A binder for this site on protein dbl-1 of Caenorhabditis elegans had to deal with two kinds of chemistry at once. Tryptophans, tyrosines and aliphatic side chains, which favor burial, lay among charged groups and backbone amides, which need hydrogen-bonding partners once water is displaced. The binder was an antibody Fv, whose residues are marked here as heavy or light and numbered sequentially along each chain, not by an antibody scheme. All structures and outcomes were computed, so statements about binding describe the predicted quality of an interface and were not tested by experiment.

Target sequence: RKNRKKGRKHHNTEAESNLCRRTDFYVDFDDLNWQDWIMAPKGYDAYQCQGSCPNPMPAQLNATNHAIIQSLLHSLRPDEVPPPCCVPTETSPLSILYMDVDKVIVIREYADMRVESCGCR

Starting Fv: VH: EVQLVQSGAEVKKPGASVKVSCKASGYIFTLFPLHWVRQAPGQGLEWIGGIPLFFDAAFYRRKFQGRVTMTADTSTSTVYMELSSLRSEDTAVYYCAREPEATHKALAYWGQGTLVTVSS VL: DVQVTQSPSSLSASVGDRVTITCRSSQSLLDSRGINYLSWYLHKPGKAPQLLIYEASNRASGVPDRFSGSGSGTDFTLTISSLQPEDFATYYCQQDNQRLRTFGQGTKVEIK

Here is the predicted structure of the unmutated complex.
């Protein structure tokens, strides 16, 4: 039995789970009342960015130097300087199928529809 | 505030074309579809078509297919409706209208109307 | 195409009367989320149409509470509980369930 692993690194898991990250966010075009205009898809996984940008800034958060400095200043003067924001750092397009004015079925690519990665900015 | 301001009255001869404009302000132009509705004298309201500005498309009532074109200029926040091969039955007041926020599809905002008269 | 038919085509009424207008759709306007895609409009000559009711029963912003909508599926009703002088107009129902929109033929409410 391996009793020496118990309790070694578990106490930091909850703080790490609150870090800036990509989370699920599904867009249903019916909720936007766009279903009349779109043949496909009916919706898509757009994702969203959630979580904190702490000090010290973990490397996986892909922060800019501006955000690192802002995070440091926030830790010193929390009432004057806000923490950095968790925002999309990479996006990808979505192809949408619809019928144009000539009744031709068209597939068109719309940029920046899906979040691929999040970071502190 | 949301505003839809249409171009002025037009008098046309049968067989001509008319292009009516609808300039939008007070909101993000590309987020909300615009629709065109007309009323001929002594008649009810008639939906012509719509343009879902986020997409490069428009949809028309079958009666108007082939005679109507709806386009937009995002730099001026203006939608155009062009109706060709005009007939006397096309004499009407033409309205542009917008859906409200994304919560429902009813036509909440209306332009002032444009009288188009087709006479020989 | 989805057709909507209003009844009556016209009516005469006096100020203070309760007025009821019906709208019947050739297909159900109720979706899987429980939304009825039926709206009501008021139209006076020389003015743009005015939205009164959306999604069968919700009053639009600024519409007096004497206007109410009811019904579901294929049968809908607009009620004016106490008719006012400014309510003499033509009323239209409209289905907006599909990309193609259809207005009813209208109901003219005239002073008796």
């Amino acid at each position: 039995r391996k009793n020496r692993k118990k309790g070694r690194k578990h106490h930091n898991t909850e703080a790490e789970s609150n870090l800036c990250r990509r989370t699920d966010f599904y867009v249903d075009f019916d909720d936007l009342n766009w279903q009349d205009w779109i043949m496909a898809p009916k919706g898509y996984d757009a994702y969203q960015c959630q979580g904190s940008c702490p000090n010290p800034m973990p490397a996986q958060l892909n922060a800019t130097n501006h955000a690192i400095i802002q995070s440091l200043l926030h830790s010193l003067r929390p009432d004057e300087v806000p923490p950095p924001c968790c925002v999309p750092t990479e996006t990808s397009p979505l192809s949408i199928l619809y019928m144009d004015v000539d009744k031709v079925i068209v597939i068109r690519e719309y940029a920046d529809m899906r979040v691929e990665s999040c970071g502190c900015r | 505030e949301v505003q839809l301001v249409q171009s002025g009255a037009e008098v046309k001869k049968p067989g001509a074309s008319v292009k009516v404009s609808c300039k939008a302000s007070g909101y993000i132009f590309t987020l909300f579809p615009l629709h065109w509705v007309r009323q001929a004298p002594g008649q009810g309201l008639e939906w012509i078509g719509g343009i879902p500005l986020f997409f490069d498309a428009a949809f028309y009532r079958r009666k108007f297919q082939g005679r109507v074109t709806m386009t937009a200029d995002t730099s001026t926040s203006t939608v155009y409706m062009e109706l060709s091969s005009l007939r006397s039955e096309d004499t009407a007041v033409y309205y542009c209208a917008r859906e409200p926020e994304a919560t429902h599809k009813a036509l909440a905002y209306w332009g002032q109307g444009t009288l188009v008269t087709v006479s020989s | 195409d989805v057709q909507v038919t209003q009844s009556p085509s016209s009516l005469s009424a006096s100020v203070g009367d309760r007025v009821t207008i019906t709208c019947r759709s050739s297909q159900s306007l109720l979706d899987s989320r429980g939304i009825n895609y039926l709206s009501w409009y008021l139209h006076k000559p020389g003015k743009a149409p005015q939205l009164l009711i959306y999604e069968a029963s919700n009053r639009a912003s600024g519409v007096p509470d004497r206007f109410s909508g009811s019904g579901s599926g294929t049968d809908f009703t607009l009620t004016i509980s106490s008719l006012q002088p400014e309510d003499f107009a033509t009323y239209y129902c409209q289905q907006d369930n599909q990309r193609l929109r259809t207005f009813g033929q209208g109901t003219k409410v005239e002073i008796k």

The starting Fv could not be placed on the target with confidence. It served as the initial working design, meaning the best design so far, from which each candidate was made and with which it was compared.

The first candidate, with phenylalanine in place of heavy Ala58, leucine in place of heavy Ala102 and arginine in place of light Tyr37, was predicted to bind about as poorly as the working design. It added hydrophobic bulk to CDR-H2 and CDR-H3 and a positive charge to CDR-L1, but gave no reliable pose from which to read contacts. The changes were dropped.

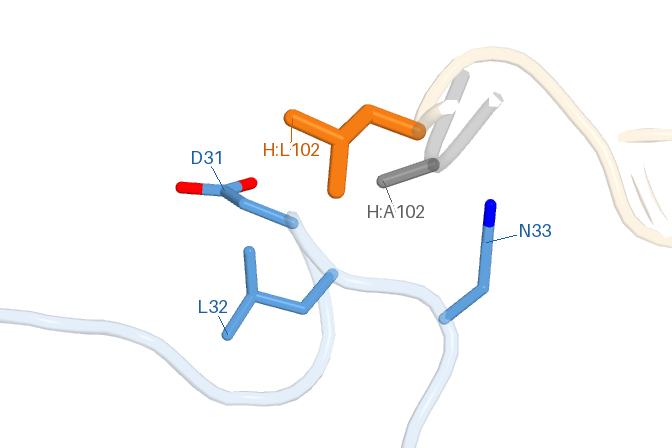
Leucine in place of heavy Ala102, with the old side chain in gray, the new one in orange and target Asp31, Leu32 and Asn33 in blue. The close-ups each come from a single predicted structure, whose polar contacts are dashed; a bond that most other predictions lack is treated as absent in the text.

With isoleucine in place of heavy His35, modelled engagement with the target likely remained as weak as before. Exchanging a polar ring in CDR-H1 for a branched hydrocarbon left the placement of the Fv uncertain, and histidine was retained.

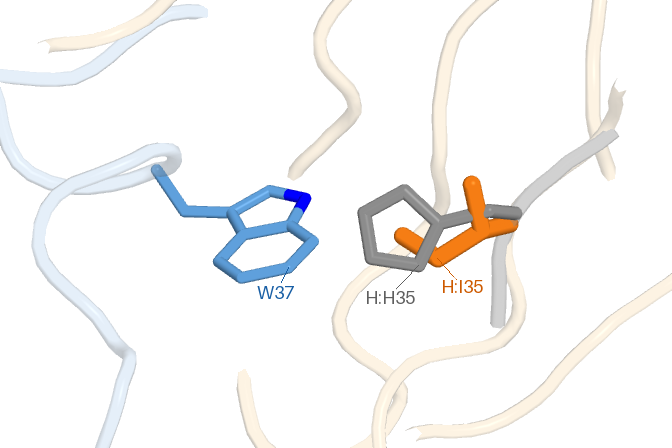
Isoleucine in place of heavy His35, shown with target Trp37 and with the old binder laid onto the new pose.

Phenylalanine in place of light Arg99 was predicted to be binding-neutral. CDR-L3 gave up a positive charge for an aromatic ring without a credible binding mode emerging, so the arginine stayed.

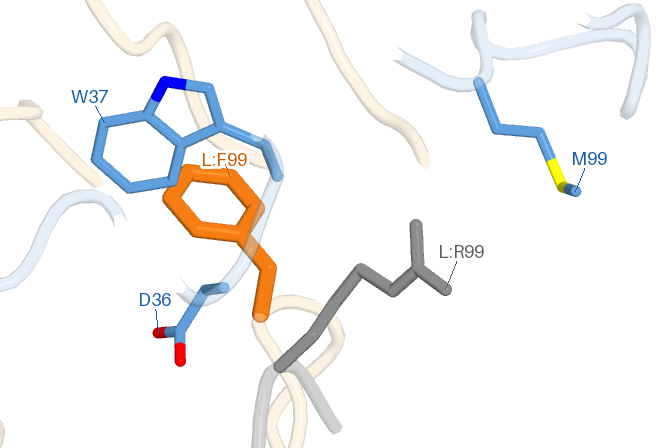
Phenylalanine in place of light Arg99, with target Asp36, Trp37 and Met99.

The candidate with methionine in place of heavy Phe54 showed unchanged, poor binding in the prediction. This CDR-H2 side chain remained hydrophobic while becoming more flexible, but the complex was no better defined and the change was set aside.

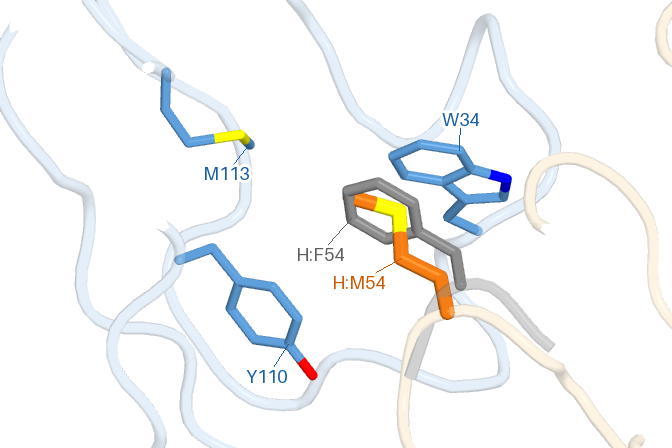
Methionine in place of heavy Phe54, with target Trp34, Tyr110 and Met113.

The sequence containing lysine in place of light Arg33 was computed to bind as loosely as the working design. The change preserved the positive charge in CDR-L1, left the pose unresolved and was not kept.

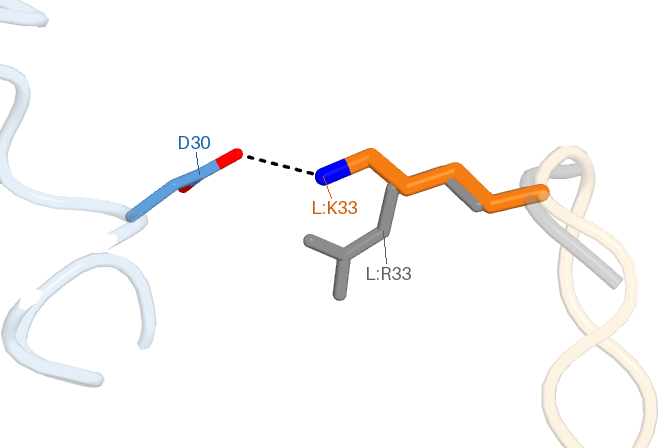
Lysine in place of light Arg33, shown with target Asp30 and with the old binder laid onto the new pose.

The candidate carrying tyrosine in place of heavy Phe55 was predicted to bind no better and no worse. The added hydroxyl offered CDR-H2 another hydrogen-bonding group, but no partner could be assigned without a trustworthy pose. The working design kept its phenylalanine.

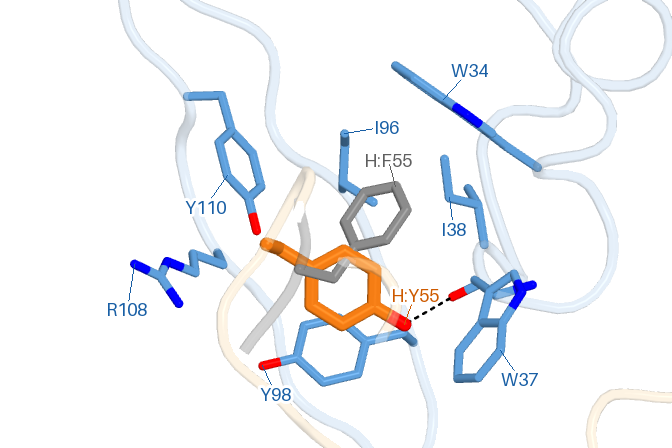
Tyrosine in place of heavy Phe55, with target Trp34, Trp37, Ile38, Ile96, Tyr98, Arg108 and Tyr110.

With isoleucine in place of both heavy Pro33 and heavy Phe59, and histidine in place of light Arg33, predicted engagement likely held at the same low level. Altering CDR-H1, CDR-H2 and CDR-L1 together did not settle the Fv on the target, and none of these changes was carried forward.

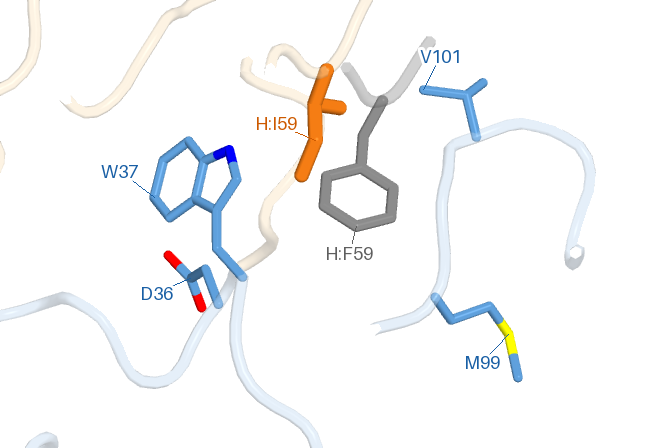
Isoleucine in place of heavy Phe59, with target Asp36, Trp37, Met99 and Val101.

Threonine in place of heavy His104 was neutral for computed binding. The smaller polar side chain in CDR-H3 left the orientation of the Fv in doubt and was discarded.

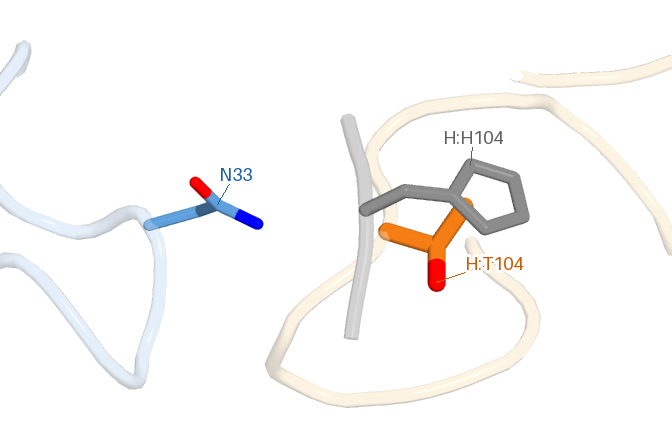
Threonine in place of heavy His104, with target Asn33.

The candidate with tryptophan in place of heavy Phe54 showed no change in predicted binding. Like methionine before it, the larger ring produced no dependable interface, so neither result revealed what this position preferred. Phenylalanine remained.

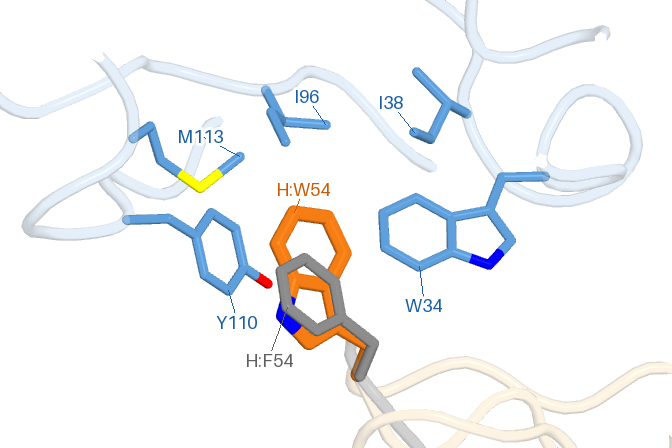
Tryptophan in place of heavy Phe54, with target Trp34, Ile38, Ile96, Tyr110 and Met113.

The sequence containing tyrosine in place of heavy Phe59 was expected to bind just as weakly as the working design. A hydroxyl on this CDR-H2 ring did not resolve the pose, and the starting sequence continued as the working design.

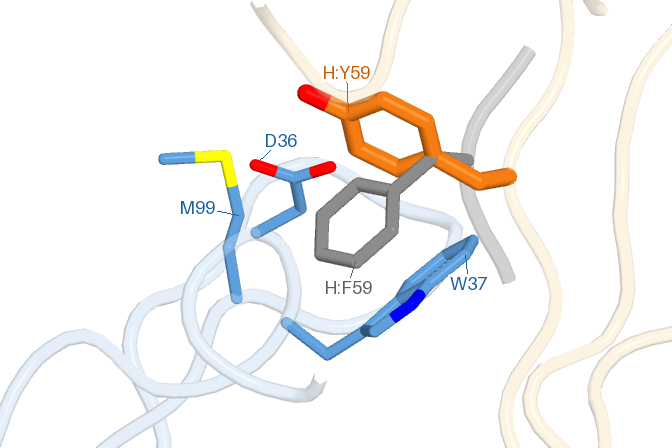
Tyrosine in place of heavy Phe59, with target Asp36, Trp37 and Met99.

The candidate with asparagine in place of heavy Pro52 was predicted to bind slightly better. No contacts could be assigned to the proline, whereas the asparagine rested against Trp37 in a target loop. Proline restricts the backbone and lacks an amide hydrogen, so its replacement may have let CDR-H2 adopt a more suitable shape, although the new side chain could also have contributed. The change entered the working design.

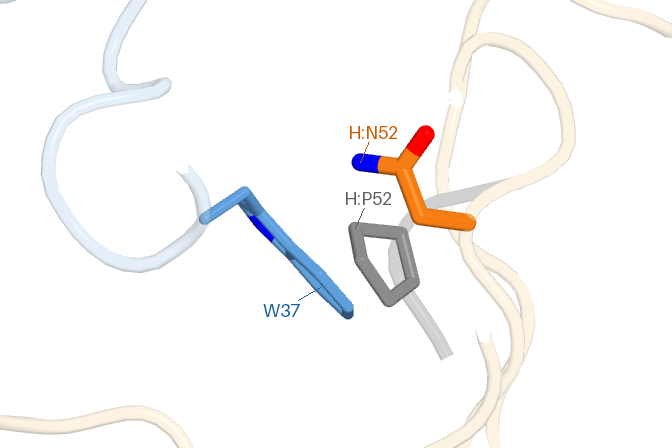
Asparagine in place of heavy Pro52, with target Trp37.

With asparagine in place of heavy Phe59, modelled engagement with the target likely intensified. The phenylalanine had lain against target Trp37 and Met99. The asparagine gave up Met99, kept Trp37 and formed a hydrogen bond to the backbone of target Asp36, which suggested that a small amide suited this loop better than a nonpolar ring. Isoleucine and tyrosine had been tried here only before the Fv had a defined pose, so they offered no direct comparison.

Elsewhere, heavy Asp56 met target Val101, and both heavy Thr69 and the backbone of heavy Val68 formed hydrogen bonds to target Lys103, while heavy Lys105 lost its packing against target Asp36. Part of the gain may therefore have come from a wider adjustment of the interface. Heavy Asn59 was carried forward alongside Asn52.

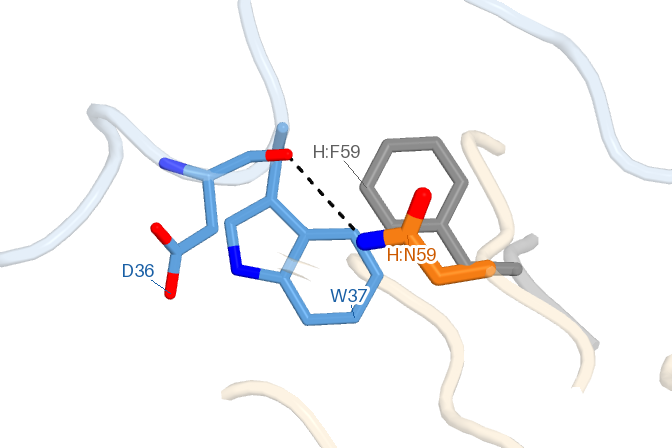
Asparagine in place of heavy Phe59, shown with target Asp36 and Trp37 and with the old binder laid onto the new pose.

Together, valine in place of heavy Ala57, tryptophan in place of heavy Ala58 and arginine in place of light Asp96 were predicted to be roughly binding-neutral. In CDR-H2, the valine touched target Tyr98 as the alanine had. The tryptophan kept the contact with target Val101, but the hydrogen bond between the backbones of heavy residue 58 and target Met99 disappeared. In CDR-L3, the aspartate had only grazed target Asp36, whereas the oppositely charged arginine formed a salt bridge with it.

Heavy Leu31 and Pro33 also came to lie against target Trp34, the former adding a backbone hydrogen bond. However, heavy Ile51 lost target Val101, and heavy Phe55 lost both its packing and its backbone hydrogen bond with target Tyr98. Gains on the target's tryptophan-bearing loop may have been offset by losses along the strand carrying Tyr98, although no single change could be judged alone. The working design was left as it was.

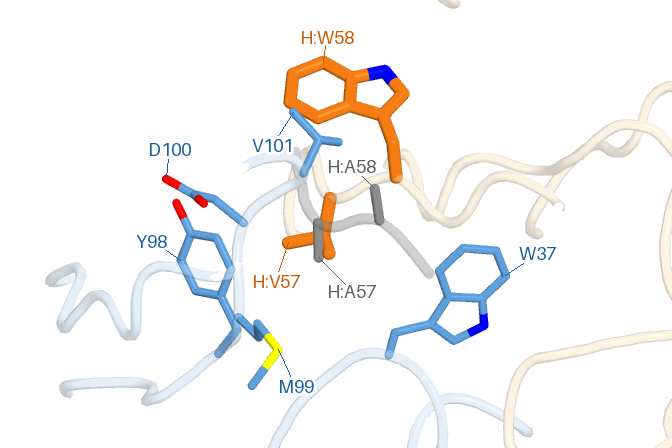
Valine in place of heavy Ala57 and tryptophan in place of heavy Ala58, with target Trp37, Tyr98, Met99, Asp100 and Val101.

The candidate with leucine in place of heavy Phe55, isoleucine in place of heavy Ala57 and serine in place of heavy Thr103 showed greatly improved binding in the prediction. The phenylalanine had contacted target Trp34, Ile38, Ile96, Tyr98 and Tyr110, with backbone hydrogen bonds to both tyrosines. The smaller leucine retained Trp34, Ile38 and Tyr110, and its backbone bonded to target Arg108 and Tyr110. The isoleucine spanned target Trp37 and Tyr98, where alanine had reached only Tyr98. In CDR-H3, serine merely brushed target Asn33, as threonine had.

Around these positions, heavy Asp56 gained a salt bridge with target Arg108, heavy Gln65 formed a hydrogen bond to the backbone of target Val101, and heavy Lys105 returned to target Asp36. Heavy Ile51 and Asp56 no longer touched Val101, and heavy Ala58 lost its backbone bond to target Met99. Less bulk at heavy position 55 and more at 57 plausibly seated CDR-H2 better among the target's aromatic rings, but no candidate isolated any of the three changes. All were kept.

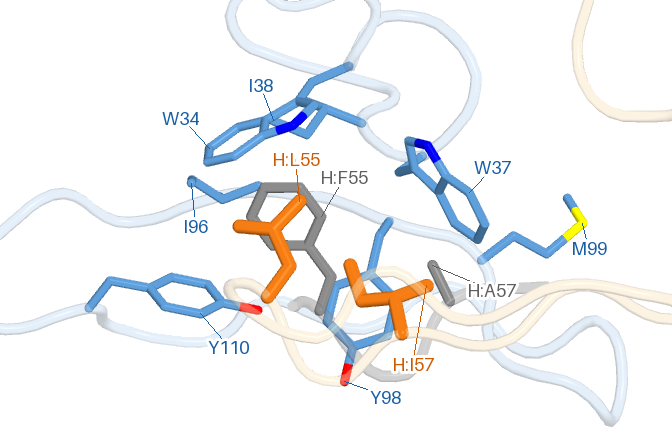
Leucine in place of heavy Phe55 and isoleucine in place of heavy Ala57, with target Trp34, Trp37, Ile38, Ile96, Tyr98, Met99 and Tyr110.

This candidate was the best overall, differing from the start by heavy Asn52, Leu55, Ile57, Asn59 and Ser103. It was predicted to bind far better than the starting Fv, and its interface was modelled with moderate confidence.

Final Fv: VH: EVQLVQSGAEVKKPGASVKVSCKASGYIFTLFPLHWVRQAPGQGLEWIGGINLFLDIANYRRKFQGRVTMTADTSTSTVYMELSSLRSEDTAVYYCAREPEASHKALAYWGQGTLVTVSS VL: DVQVTQSPSSLSASVGDRVTITCRSSQSLLDSRGINYLSWYLHKPGKAPQLLIYEASNRASGVPDRFSGSGSGTDFTLTISSLQPEDFATYYCQQDNQRLRTFGQGTKVEIK

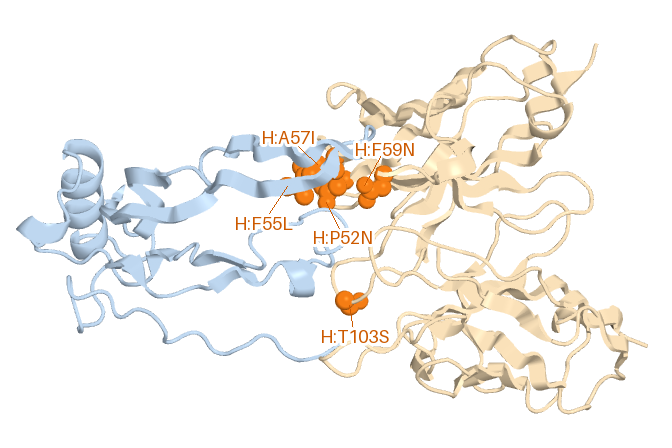
The whole final complex, with the target in pale blue, the binder in pale orange and the side chains that differ from the start as orange spheres.

Taken together, the predictions favored an interface carried by heavy CDR-H2 and built around two target tryptophans. Target Trp37 was surrounded by heavy Pro33, His35, Asn52, Ile57 and Asn59. Small amides were favored at heavy positions 52 and 59, the latter bonding to the target backbone. Target Trp34 and its hydrophobic neighbors were covered by heavy Phe54 and Leu55, and the best combination placed medium-sized aliphatic side chains at both 55 and 57. Complementary charges accompanied this core, pairing heavy Asp56 with target Arg108 and heavy Lys105 with target Asp36, while heavy Gln65 and light Tyr37 supplied hydrogen bonds to target Val101 and Gln35, respectively.

The predictions argued mildly against proline at heavy position 52 and more plainly against phenylalanine at 59. They gave no reward for a combination that added bulk and a salt bridge while giving up backbone hydrogen bonds with target Tyr98 and Met99. Light Arg99 remained close to the like-charged target Lys103, a possible liability whose removal was never tested in a design with a defined pose.